# Mutating a minibinder against a DUF2262 domain-containing protein

The target is a DUF2262 domain-containing protein from Verrucomicrobiaceae.

Target sequence: MWPFRKKPVLPPPPDVIMGDDWAKYSTTLEEWEFELDGTEFTLSGREFDPQAFEWARTALVDMRRLLPEIDREVLKNLDGDSCDVSTRELLSVSLDDYASKGEINLAFTGDDSWGDFGVNVILAGGKIVDAYGGD

Starting binder: EEDEEDEDREEFIKEIYRRLKRDVREAVRRGDGDDFNEDFRILRALMRRFGIGKRNRRLFLRMYHKIFWLLFRYMREFRRRRRRR

Structure prediction before any mutation:
């Protein structure tokens, strides 16, 4: 089934603004995006759950407390001698599984030396529950 | 010019990503045993050839890693359901 036929693109839902919190829908990625303390959070789907702002606040607390352990998991899951570890950065944090499983998914990448490689670290219940690398 | 051709290819990649994301999420929801390997292979090849390492690298990395993570989770959840039956 070839994607040469374009389906009509639905207009984005309007921004969700709650005080200083501001979520915007990405038609490209089909997800809600917002930033809190320099970290980008995402929630897939057209319906935004306003509790996601509080989930993100909780996530930041856990992420900061677990930073040494998260960093260790990223280093353990690097594959290939060519990734410049010093350029690693947090690309985004997905809240897609927060409501159903209490999980947040941290996606790490780096500069061009990483290519399309990345490391995901999964937190739940205030601890790391999974991590994997892949390209 | 070259920029217009790159924009067309980027829009094509975005459409494949959106379709694949929706299909995988629906399969997870229903518990279906669909096979997405070929669709993922095509998307990955297109992104490697025309997306990653060019302008919008960050956007294409987000697309790639979201799909990779979604497929990884799908296979793990599918295996869990089979073991429980």
């Amino acid at each position: 089934m070839w994607p040469f036929r374009k389906k009509p693109v639905l207009p984005p839902p309007p921004d969700v603004i709650m005080g200083d919190d501001w979520a915007k829908y990405s038609t490209t990625l089909e997800e809600w995006e917002f930033e809190l303390d320099g970290t980008e959070f995402t929630l897939s789907g057209r319906e935004f759950d306003p509790q996601a702002f509080e989930w993100a606040r909780t996530a930041l607390v856990d992420m900061r407390r677990l930073l040494p352990e998260i960093d260790r998991e990223v280093l353990k899951n690097l594959d290939g001698d060519s990734c410049d570890v010093s350029t690693r950065e947090l690309l985004s944090v997905s809240l897609d599984d927060y409501a159903s499983k209490g999980e947040i998914n941290l996606a790490f990448t780096g500069d061009d030396s990483w290519g399309d490689f990345g490391v995901n670290v999964i937190l739940a219940g205030g601890k790391i529950v999974d991590a994997y690398g892949g390209d | 010019e070259e920029d217009e051709e790159d924009e067309d290819r980027e829009e094509f990649i975005k459409e494949i990503y959106r379709r694949l994301k929706r299909d995988v999420r629906e399969a997870v929801r229903r518990g279906d045993g669909d096979d997405f390997n070929e669709d993922f292979r095509i998307l990955r090849a297109l992104m490697r050839r025309f997306g990653i390492g060019k302008r919008n690298r960050r956007l294409f990395l987000r697309m790639y890693h979201k799909i990779f993570w979604l497929l990884f989770r799908y296979m793990r959840e599918f295996r869990r359901r089979r073991r429980r039956r």

All structures and binding effects here are computed and would need confirming by experiment.

## 1. Tyr17Glu/Leu59Gln/Arg62Tyr

In the starting binder, all three residues touch target Leu29. Leu59 also meets target Thr28, while Arg62 lies against target Leu91 and forms salt bridges with Glu31, Glu33 and Glu40.

The variant is a large predicted loss and has no reliable pose. Removing a positive charge from that glutamate cluster while making the surroundings of Leu29 more polar probably costs both attraction and hydrophobic packing.

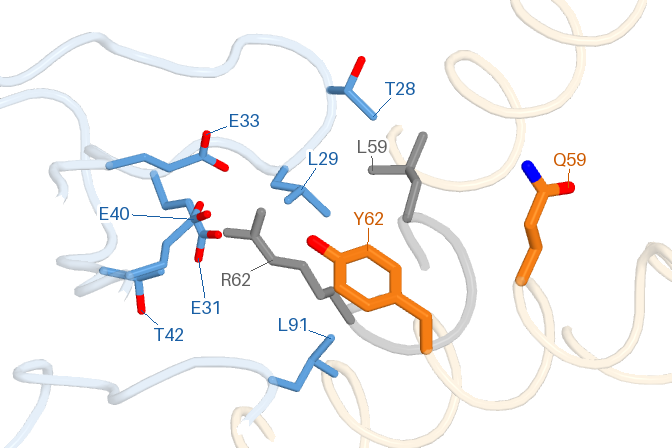
Arg62Tyr and Leu59Gln, overlaid on the earlier pose near target Leu29, Glu31, Glu33 and Glu40, with old side chains gray, new ones orange and target residues blue. Here and below, any dashes link polar atoms that lie close in one sampled model; a bond that most other predictions lack is treated as absent in the text.

## 2. Arg57Lys/Leu61His

On binder helix 3, Arg57 hydrogen-bonds to the backbone of target Gly110 and Asp111 and pairs with Asp112. Leu61 rests on target Thr109.

The calculation disfavors the pair and cannot place it confidently. Lysine keeps the charge but lacks arginine's spread of hydrogen-bond donors, which may matter here, although the more polar histidine could also be responsible.

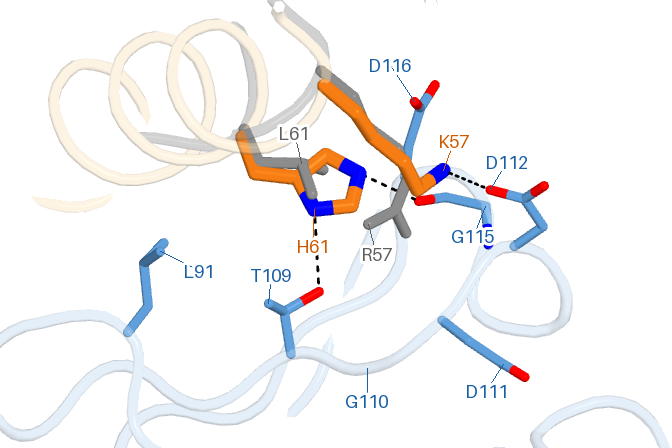
Arg57Lys and Leu61His beside target Thr109, Gly110, Asp111 and Asp112.

## 3. Lys14Arg/Lys66Arg

Lys14, on binder helix 1, touches target Thr28. Lys66, on helix 3, makes a salt bridge to target Glu31 and a hydrogen bond to Thr42.

This is computed to be unfavorable, with an uncertain pose. Both charges are preserved, so side-chain shape presumably matters at one or both sites.

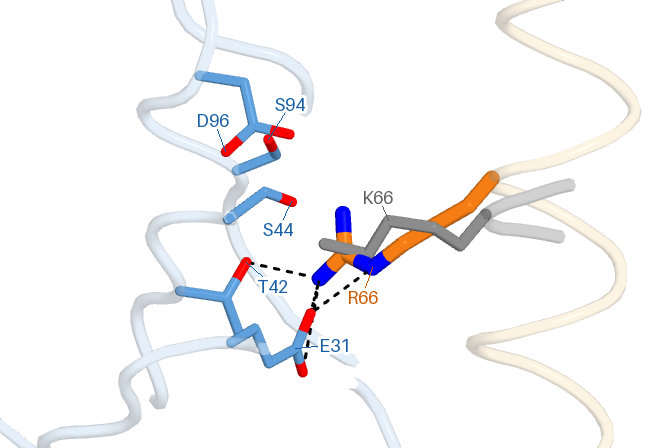
Lys66Arg near target Glu31, Thr42 and Asp96.

## 4. Arg18Asn/Arg58Met/His65Val

Binder Arg18 lies against target Glu30, and His65 against target Gly118. Arg58 pairs with target Glu89 and holds Leu91 through packing and a backbone hydrogen bond.

The variant is strongly disfavored, and no dependable pose emerges. Giving up two positive charges against an acidic surface is a plausible cause, though the histidine's share cannot be separated out.

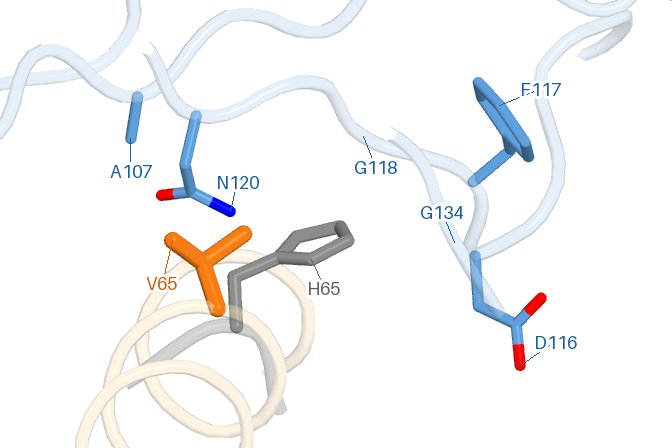
His65Val with target Ala107, Gly118 and Asn120.

## 5. Tyr17Leu/Leu61Glu

Binder Tyr17 covers target Leu29, and Leu61 sits on target Thr109.

A large predicted loss follows, again without a trustworthy pose. The new glutamate would lie near target Asp116, so repulsion is a reasonable suspect. Losing the tyrosine ring may add to it.

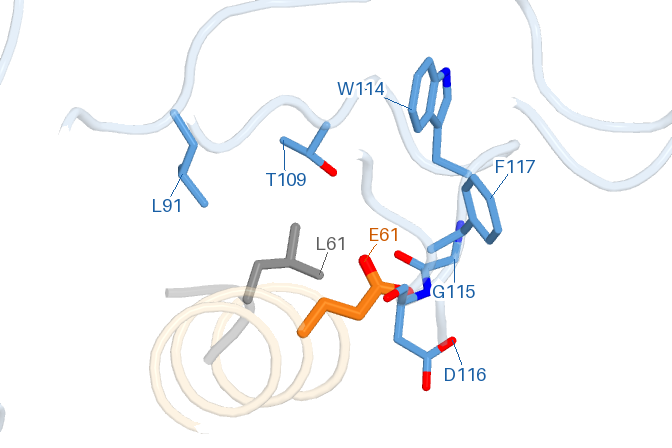
Leu61Glu, overlaid on the earlier pose near target Thr109 and Asp116.

## 6. Phe12Tyr/Leu59Met/Phe68Tyr

Binder Phe12 has no consistent partner. Leu59 touches target Thr28 and Leu29, and Phe68 touches target Tyr132 and Gly134.

The computed effect is neutral, so the starting design remains the current lead. Tyr68 keeps the same partners, Tyr12 reaches target Trp2, and Met59 only grazes its neighbors. Binder Arg44 gains a salt bridge to target Asp135. Small gains and losses may cancel.

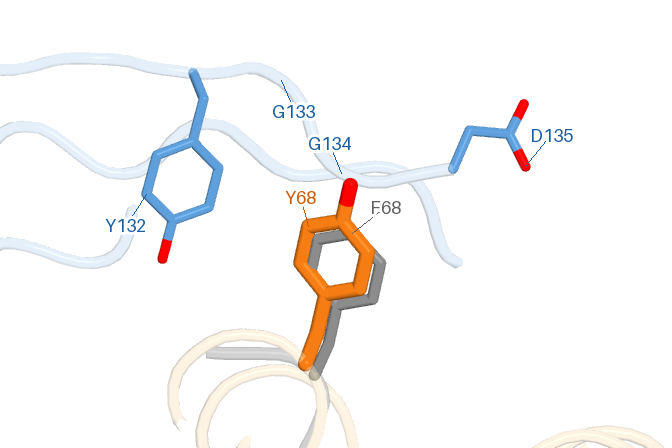
Phe68Tyr beside target Tyr132 and Gly134.

## 7. Ile16Val/Arg48Asn/Trp69Leu

Arg48, on binder helix 2, pairs with target Asp116, and Trp69 lies across target Asn105 and Tyr132. Ile16 makes no lasting target contact.

The combination is disfavored by the calculation, and its pose is unresolved. The cost could come from removing a charge partner for Asp116, shrinking the tryptophan to a leucine that cannot hydrogen-bond, or both.

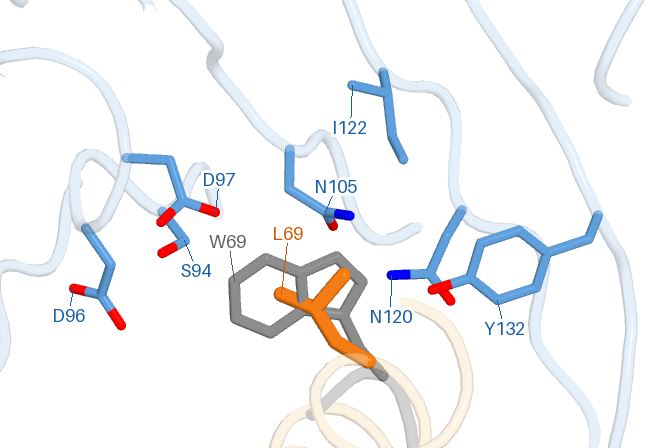
Trp69Leu near target Asn105, Asn120 and Tyr132.

## 8. Lys14Val/Phe72Met/Arg80Asp

Binder Lys14 contacts target Thr28, Phe72 contacts target Tyr132, and Arg80 has no regular partner.

The prediction is essentially unchanged, and the mutations are not kept. Val14 and Met72 preserve the packing and Asp80 stays out of contact, which may explain why this loss of positive charge is tolerated.

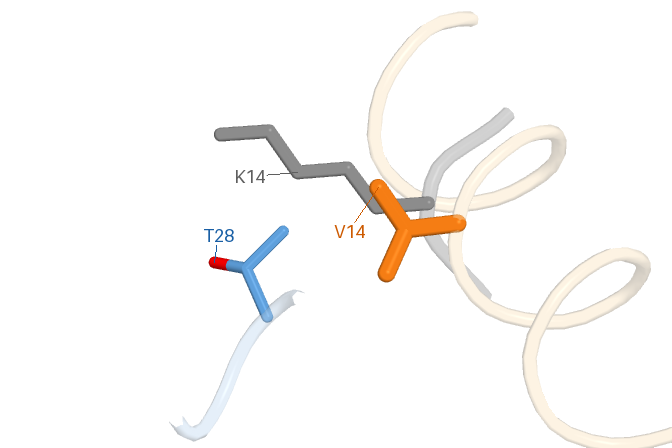
Lys14Val next to target Thr28.

## 9. Phe60Lys/Arg62Lys/Trp69Gln

All three sit on binder helix 3. Phe60 has no stable target contact, Arg62 engages the target's Glu31, Glu33 and Glu40 cluster, and Trp69 covers target Asn105 and Tyr132.

This variant is computed to be favorable and becomes the current lead. Lys60 adds a salt bridge to target Asp116, Lys62 keeps arginine's partners, and Gln69 stays on target Asn105 while hydrogen-bonding to Asn120. Elsewhere, binder Arg58 switches from target Glu89 to Glu40. The new polar pairings probably help, but no single mutation can take the credit.

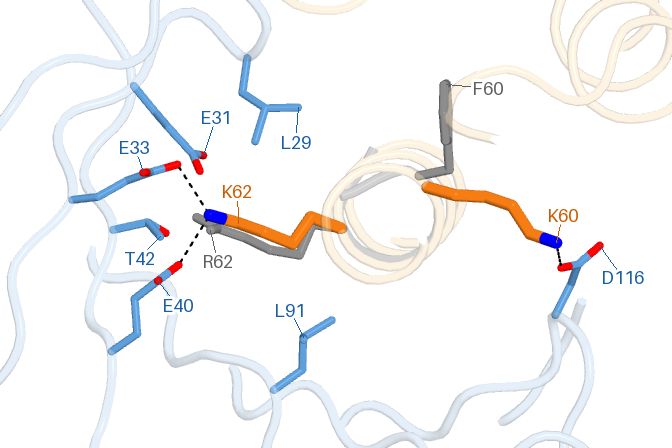
Arg62Lys and Phe60Lys with target Glu31, Glu33, Glu40 and Asp116.

## 10. Phe12Gln/Lys14Arg

On helix 1 of the current lead, Phe12 touches target Phe4 and Lys14 touches target Thr28.

The result is a large predicted gain, and both mutations are carried forward. Arg14 lies along target Thr27 and Thr28 and hydrogen-bonds to Thr28, while Gln12 has no persistent contact. Binder Arg73 also picks up target Asp96. Arginine's reach may suit this threonine loop, though Gln12 could contribute too. In hindsight, Lys66Arg looks the likelier problem in variant 3.

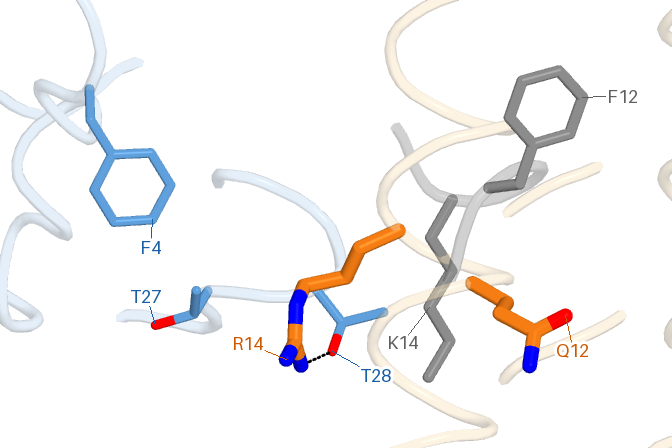
Lys14Arg and Phe12Gln with target Phe4, Thr27 and Thr28.

## 11. Arg44Tyr/Lys66Ser

Binder Arg44 now only brushes target Asp135, whereas Lys66 still holds target Glu31 and Thr42.

The calculation strongly disfavors this pair. Ser66 loses both partners, Tyr44 just skims target Asp116, and binder Gln69 drops its hydrogen bond to target Asn120. Serine is uncharged and probably too short to stand in for lysine.

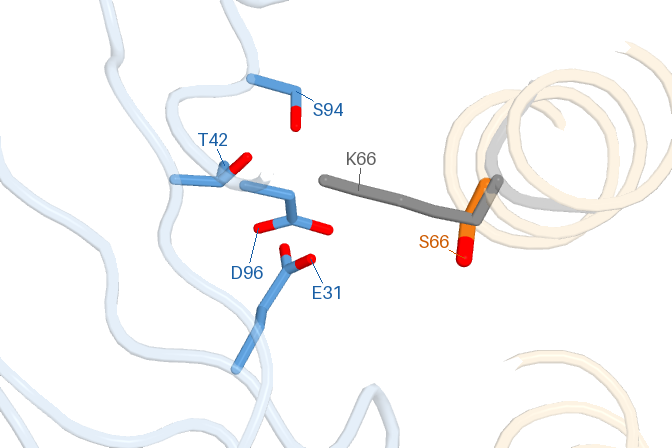
Lys66Ser near target Glu31 and Thr42.

## 12. Lys62Arg/Lys66Arg

Binder Lys62 pairs with the glutamate cluster and touches target Leu29 and Leu91. Lys66 links target Glu31 and Thr42.

This is computed to be highly unfavorable. Arg62 keeps the salt bridges but leaves Leu91, and Arg66 keeps Glu31 while trading Thr42 for target Ser44 and Asp96. The local contacts do not readily explain so large a drop. Bulkier side chains may shift the binder, since its Arg14, Arg18 and His65 also lose contacts.

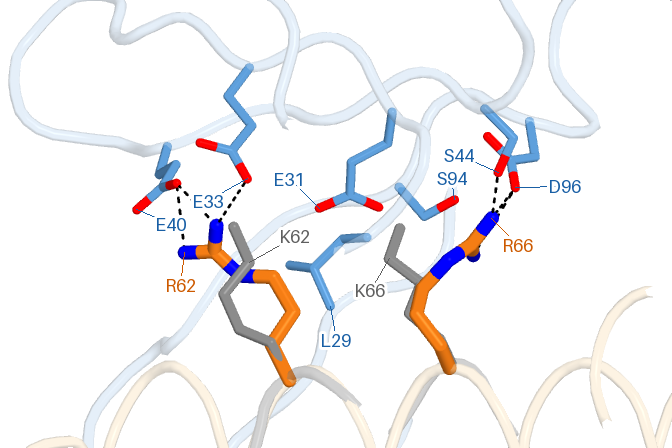
Lys62Arg and Lys66Arg among target Glu31, Glu33, Glu40, Ser44 and Asp96.

## 13. Arg14His/His65Tyr

Binder Arg14 holds target Thr27 and Thr28. His65 sits over target Ala107 and Gly118, hydrogen-bonding to Asn120 and the Phe108 backbone.

The predicted loss is large. His14 retains only packing against Thr28. Tyr65 touches more of the target and bonds to its Thr109 and Phe117 backbone, but gives up histidine's hydrogen bonds. Extra contact apparently does not make up for the polar interactions lost at these two sites.

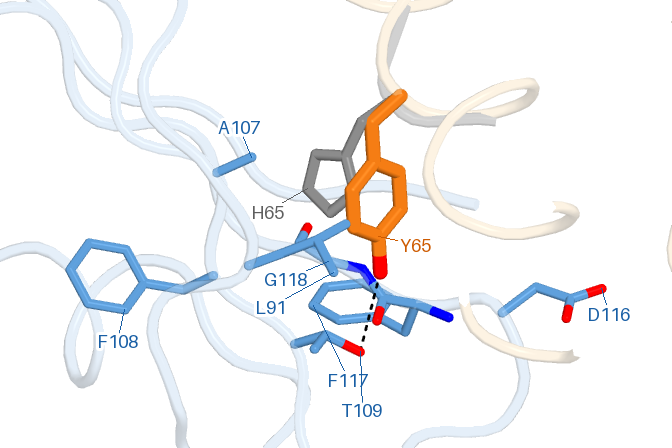
His65Tyr with target Ala107, Phe108, Thr109, Phe117 and Gly118.

## 14. Leu61Tyr/Lys62Trp/Met63Ala

Binder Leu61 rests on target Thr109 and Asp116, Lys62 serves the glutamate cluster, and Met63 leans on target Leu29.

The variant is heavily disfavored and cannot be placed reliably. Tryptophan cannot form lysine's salt bridges and alanine offers Leu29 little surface, so both charge pairing and fit probably suffer.

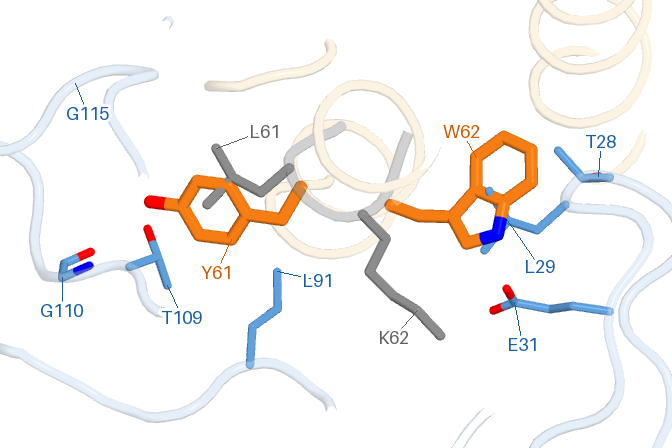
Lys62Trp and Leu61Tyr, overlaid on the earlier pose near target Leu29, Glu31, Leu91 and Thr109.

## 15. Leu59Gln/Lys62Leu

Both binder residues touch target Leu29, and Lys62 also pairs with target Glu31, Glu33 and Glu40.

The calculation returns a large predicted loss with no clear pose. The chemistry appears mismatched at both sites, with a polar amide facing a leucine and a hydrocarbon facing carboxylates.

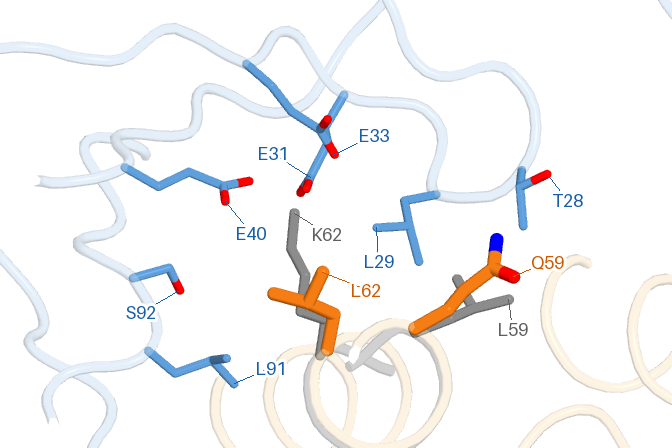
Lys62Leu and Leu59Gln near target Leu29, Glu31, Glu33 and Glu40.

## 16. Lys62Gln/Tyr64Arg/Arg76Lys

Binder Lys62 sits in the glutamate cluster, Tyr64 lies on target Asp116, and Arg76 pairs with target Glu103, close to the like-charged Lys101.

Together these are computed to be very unfavorable. Gln62 keeps its packing on target Leu29 and Leu91, but its salt bridges give way to a hydrogen bond with Glu40. Arg64 pairs with target Asp116 and Lys76 with target Asp130. This suggests that salt bridges elsewhere do not replace the charge at position 62.

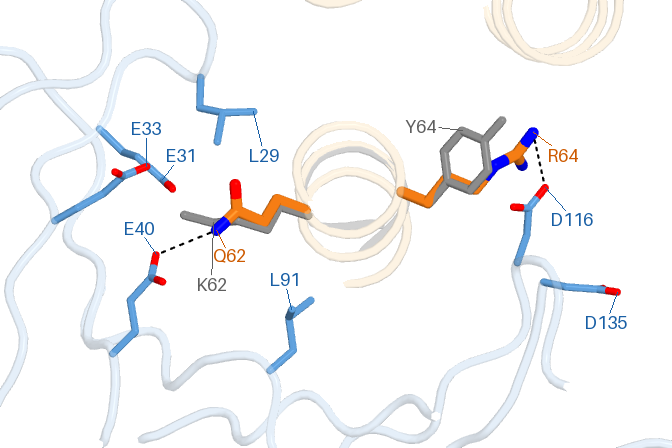
Lys62Gln and Tyr64Arg with target Glu31, Glu33, Glu40 and Asp116.

## 17. Arg44His/Lys66His

Binder Arg44 has only a glancing contact with target Asp135, while Lys66 bonds to target Glu31 and Thr42.

This pair is strongly disfavored. His44 remains marginal and His66 makes no consistent contact. As in variant 11, a shorter, largely neutral residue at position 66 is the likely cause, although both variants also remove the charge of Arg44.

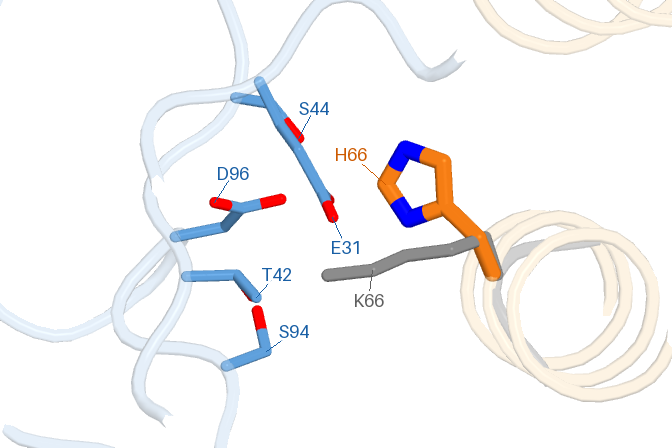
Lys66His beside target Glu31 and Thr42.

## 18. Lys21Trp/His65Phe/Phe72Met

Binder Lys21 pairs with target Glu30, His65 hydrogen-bonds to target Phe108 and Asn120, and Phe72 covers target Ile122, Asp130 and Tyr132.

The outcome is a large predicted loss. Trp21 hardly reaches Glu30, Phe65 packs without hydrogen bonds, and Met72 keeps only Tyr132. Phe72Met is tolerated in variant 8, which points toward the other two mutations, but Phe72 has more packing to lose in the current lead.

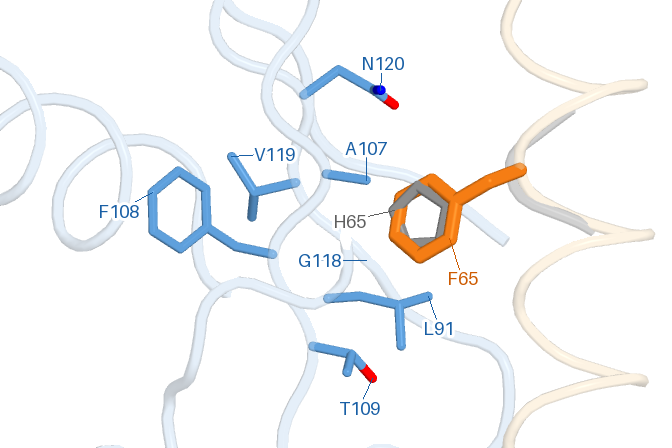
His65Phe among target Ala107, Phe108, Gly118 and Asn120.

## 19. Arg58Asp/Phe72Leu/Arg76Ala

Binder Arg58 pairs with target Glu40 and bonds to the Leu91 backbone. Phe72 spans target Ile122, Asp130 and Tyr132, and Arg76 pairs with target Glu103.

The calculation heavily disfavors the set. Asp58 scarcely meets Leu91, Leu72 reaches only Tyr132, and Ala76 is out of contact. Reversing a charge beside the glutamate cluster is probably costly, and the smaller side chains may compound it.

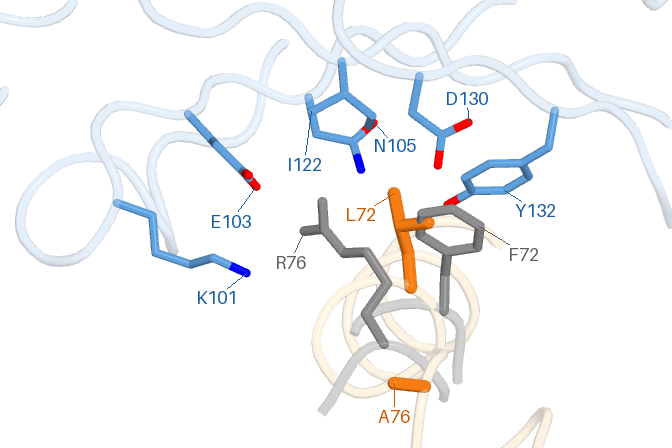
Phe72Leu and Arg76Ala near target Glu103, Ile122, Asp130 and Tyr132.

## The resulting design

Variant 10 is the best overall. It carries Phe12Gln/Lys14Arg/Phe60Lys/Arg62Lys/Trp69Gln and shows a large predicted gain over the start, with a confidently modelled interface.

Final binder: EEDEEDEDREEQIREIYRRLKRDVREAVRRGDGDDFNEDFRILRALMRRFGIGKRNRRLKLKMYHKIFQLLFRYMREFRRRRRRR

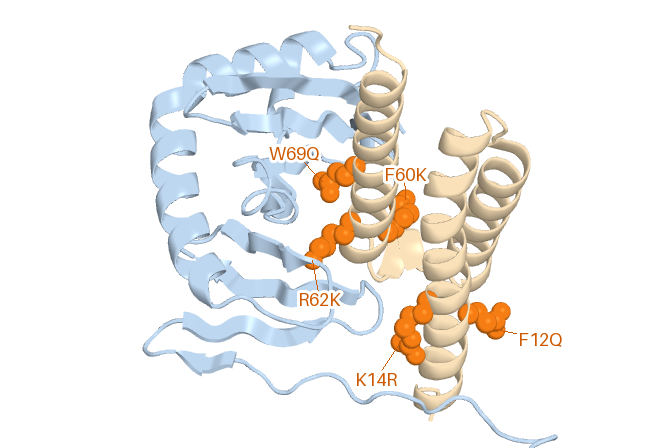
The final complex, with the target pale blue, the binder pale orange and the mutated side chains as orange spheres.

## What this target wants from a binder

The predictions favor well-placed positive charges along binder helix 3. Lys62 meets target Glu31, Glu33 and Glu40, supported by Arg58 and Lys66, while Lys60 reaches target Asp116 and Arg73 reaches target Asp96 and Asp97. Shape seems to count as well, since every variant replacing Lys66 is disfavored, even with arginine.

Over the target's strands, the favored design uses hydrogen-bonding side chains, His65 and Gln69, around target Asn120. It keeps Tyr17, Leu59 and Met63 packed around target Leu29, Leu61 on target Thr109, and Phe72 on target Ile122 and Tyr132. Arginines at binder positions 14 and 57 donate hydrogen bonds to the target's loops.

The calculations argue against neutral residues at binder positions 62 and 66, acidic ones at 58 and 61, and replacing His65 with valine or a larger aromatic ring. Every variant changes several residues at once, so these preferences remain inferences.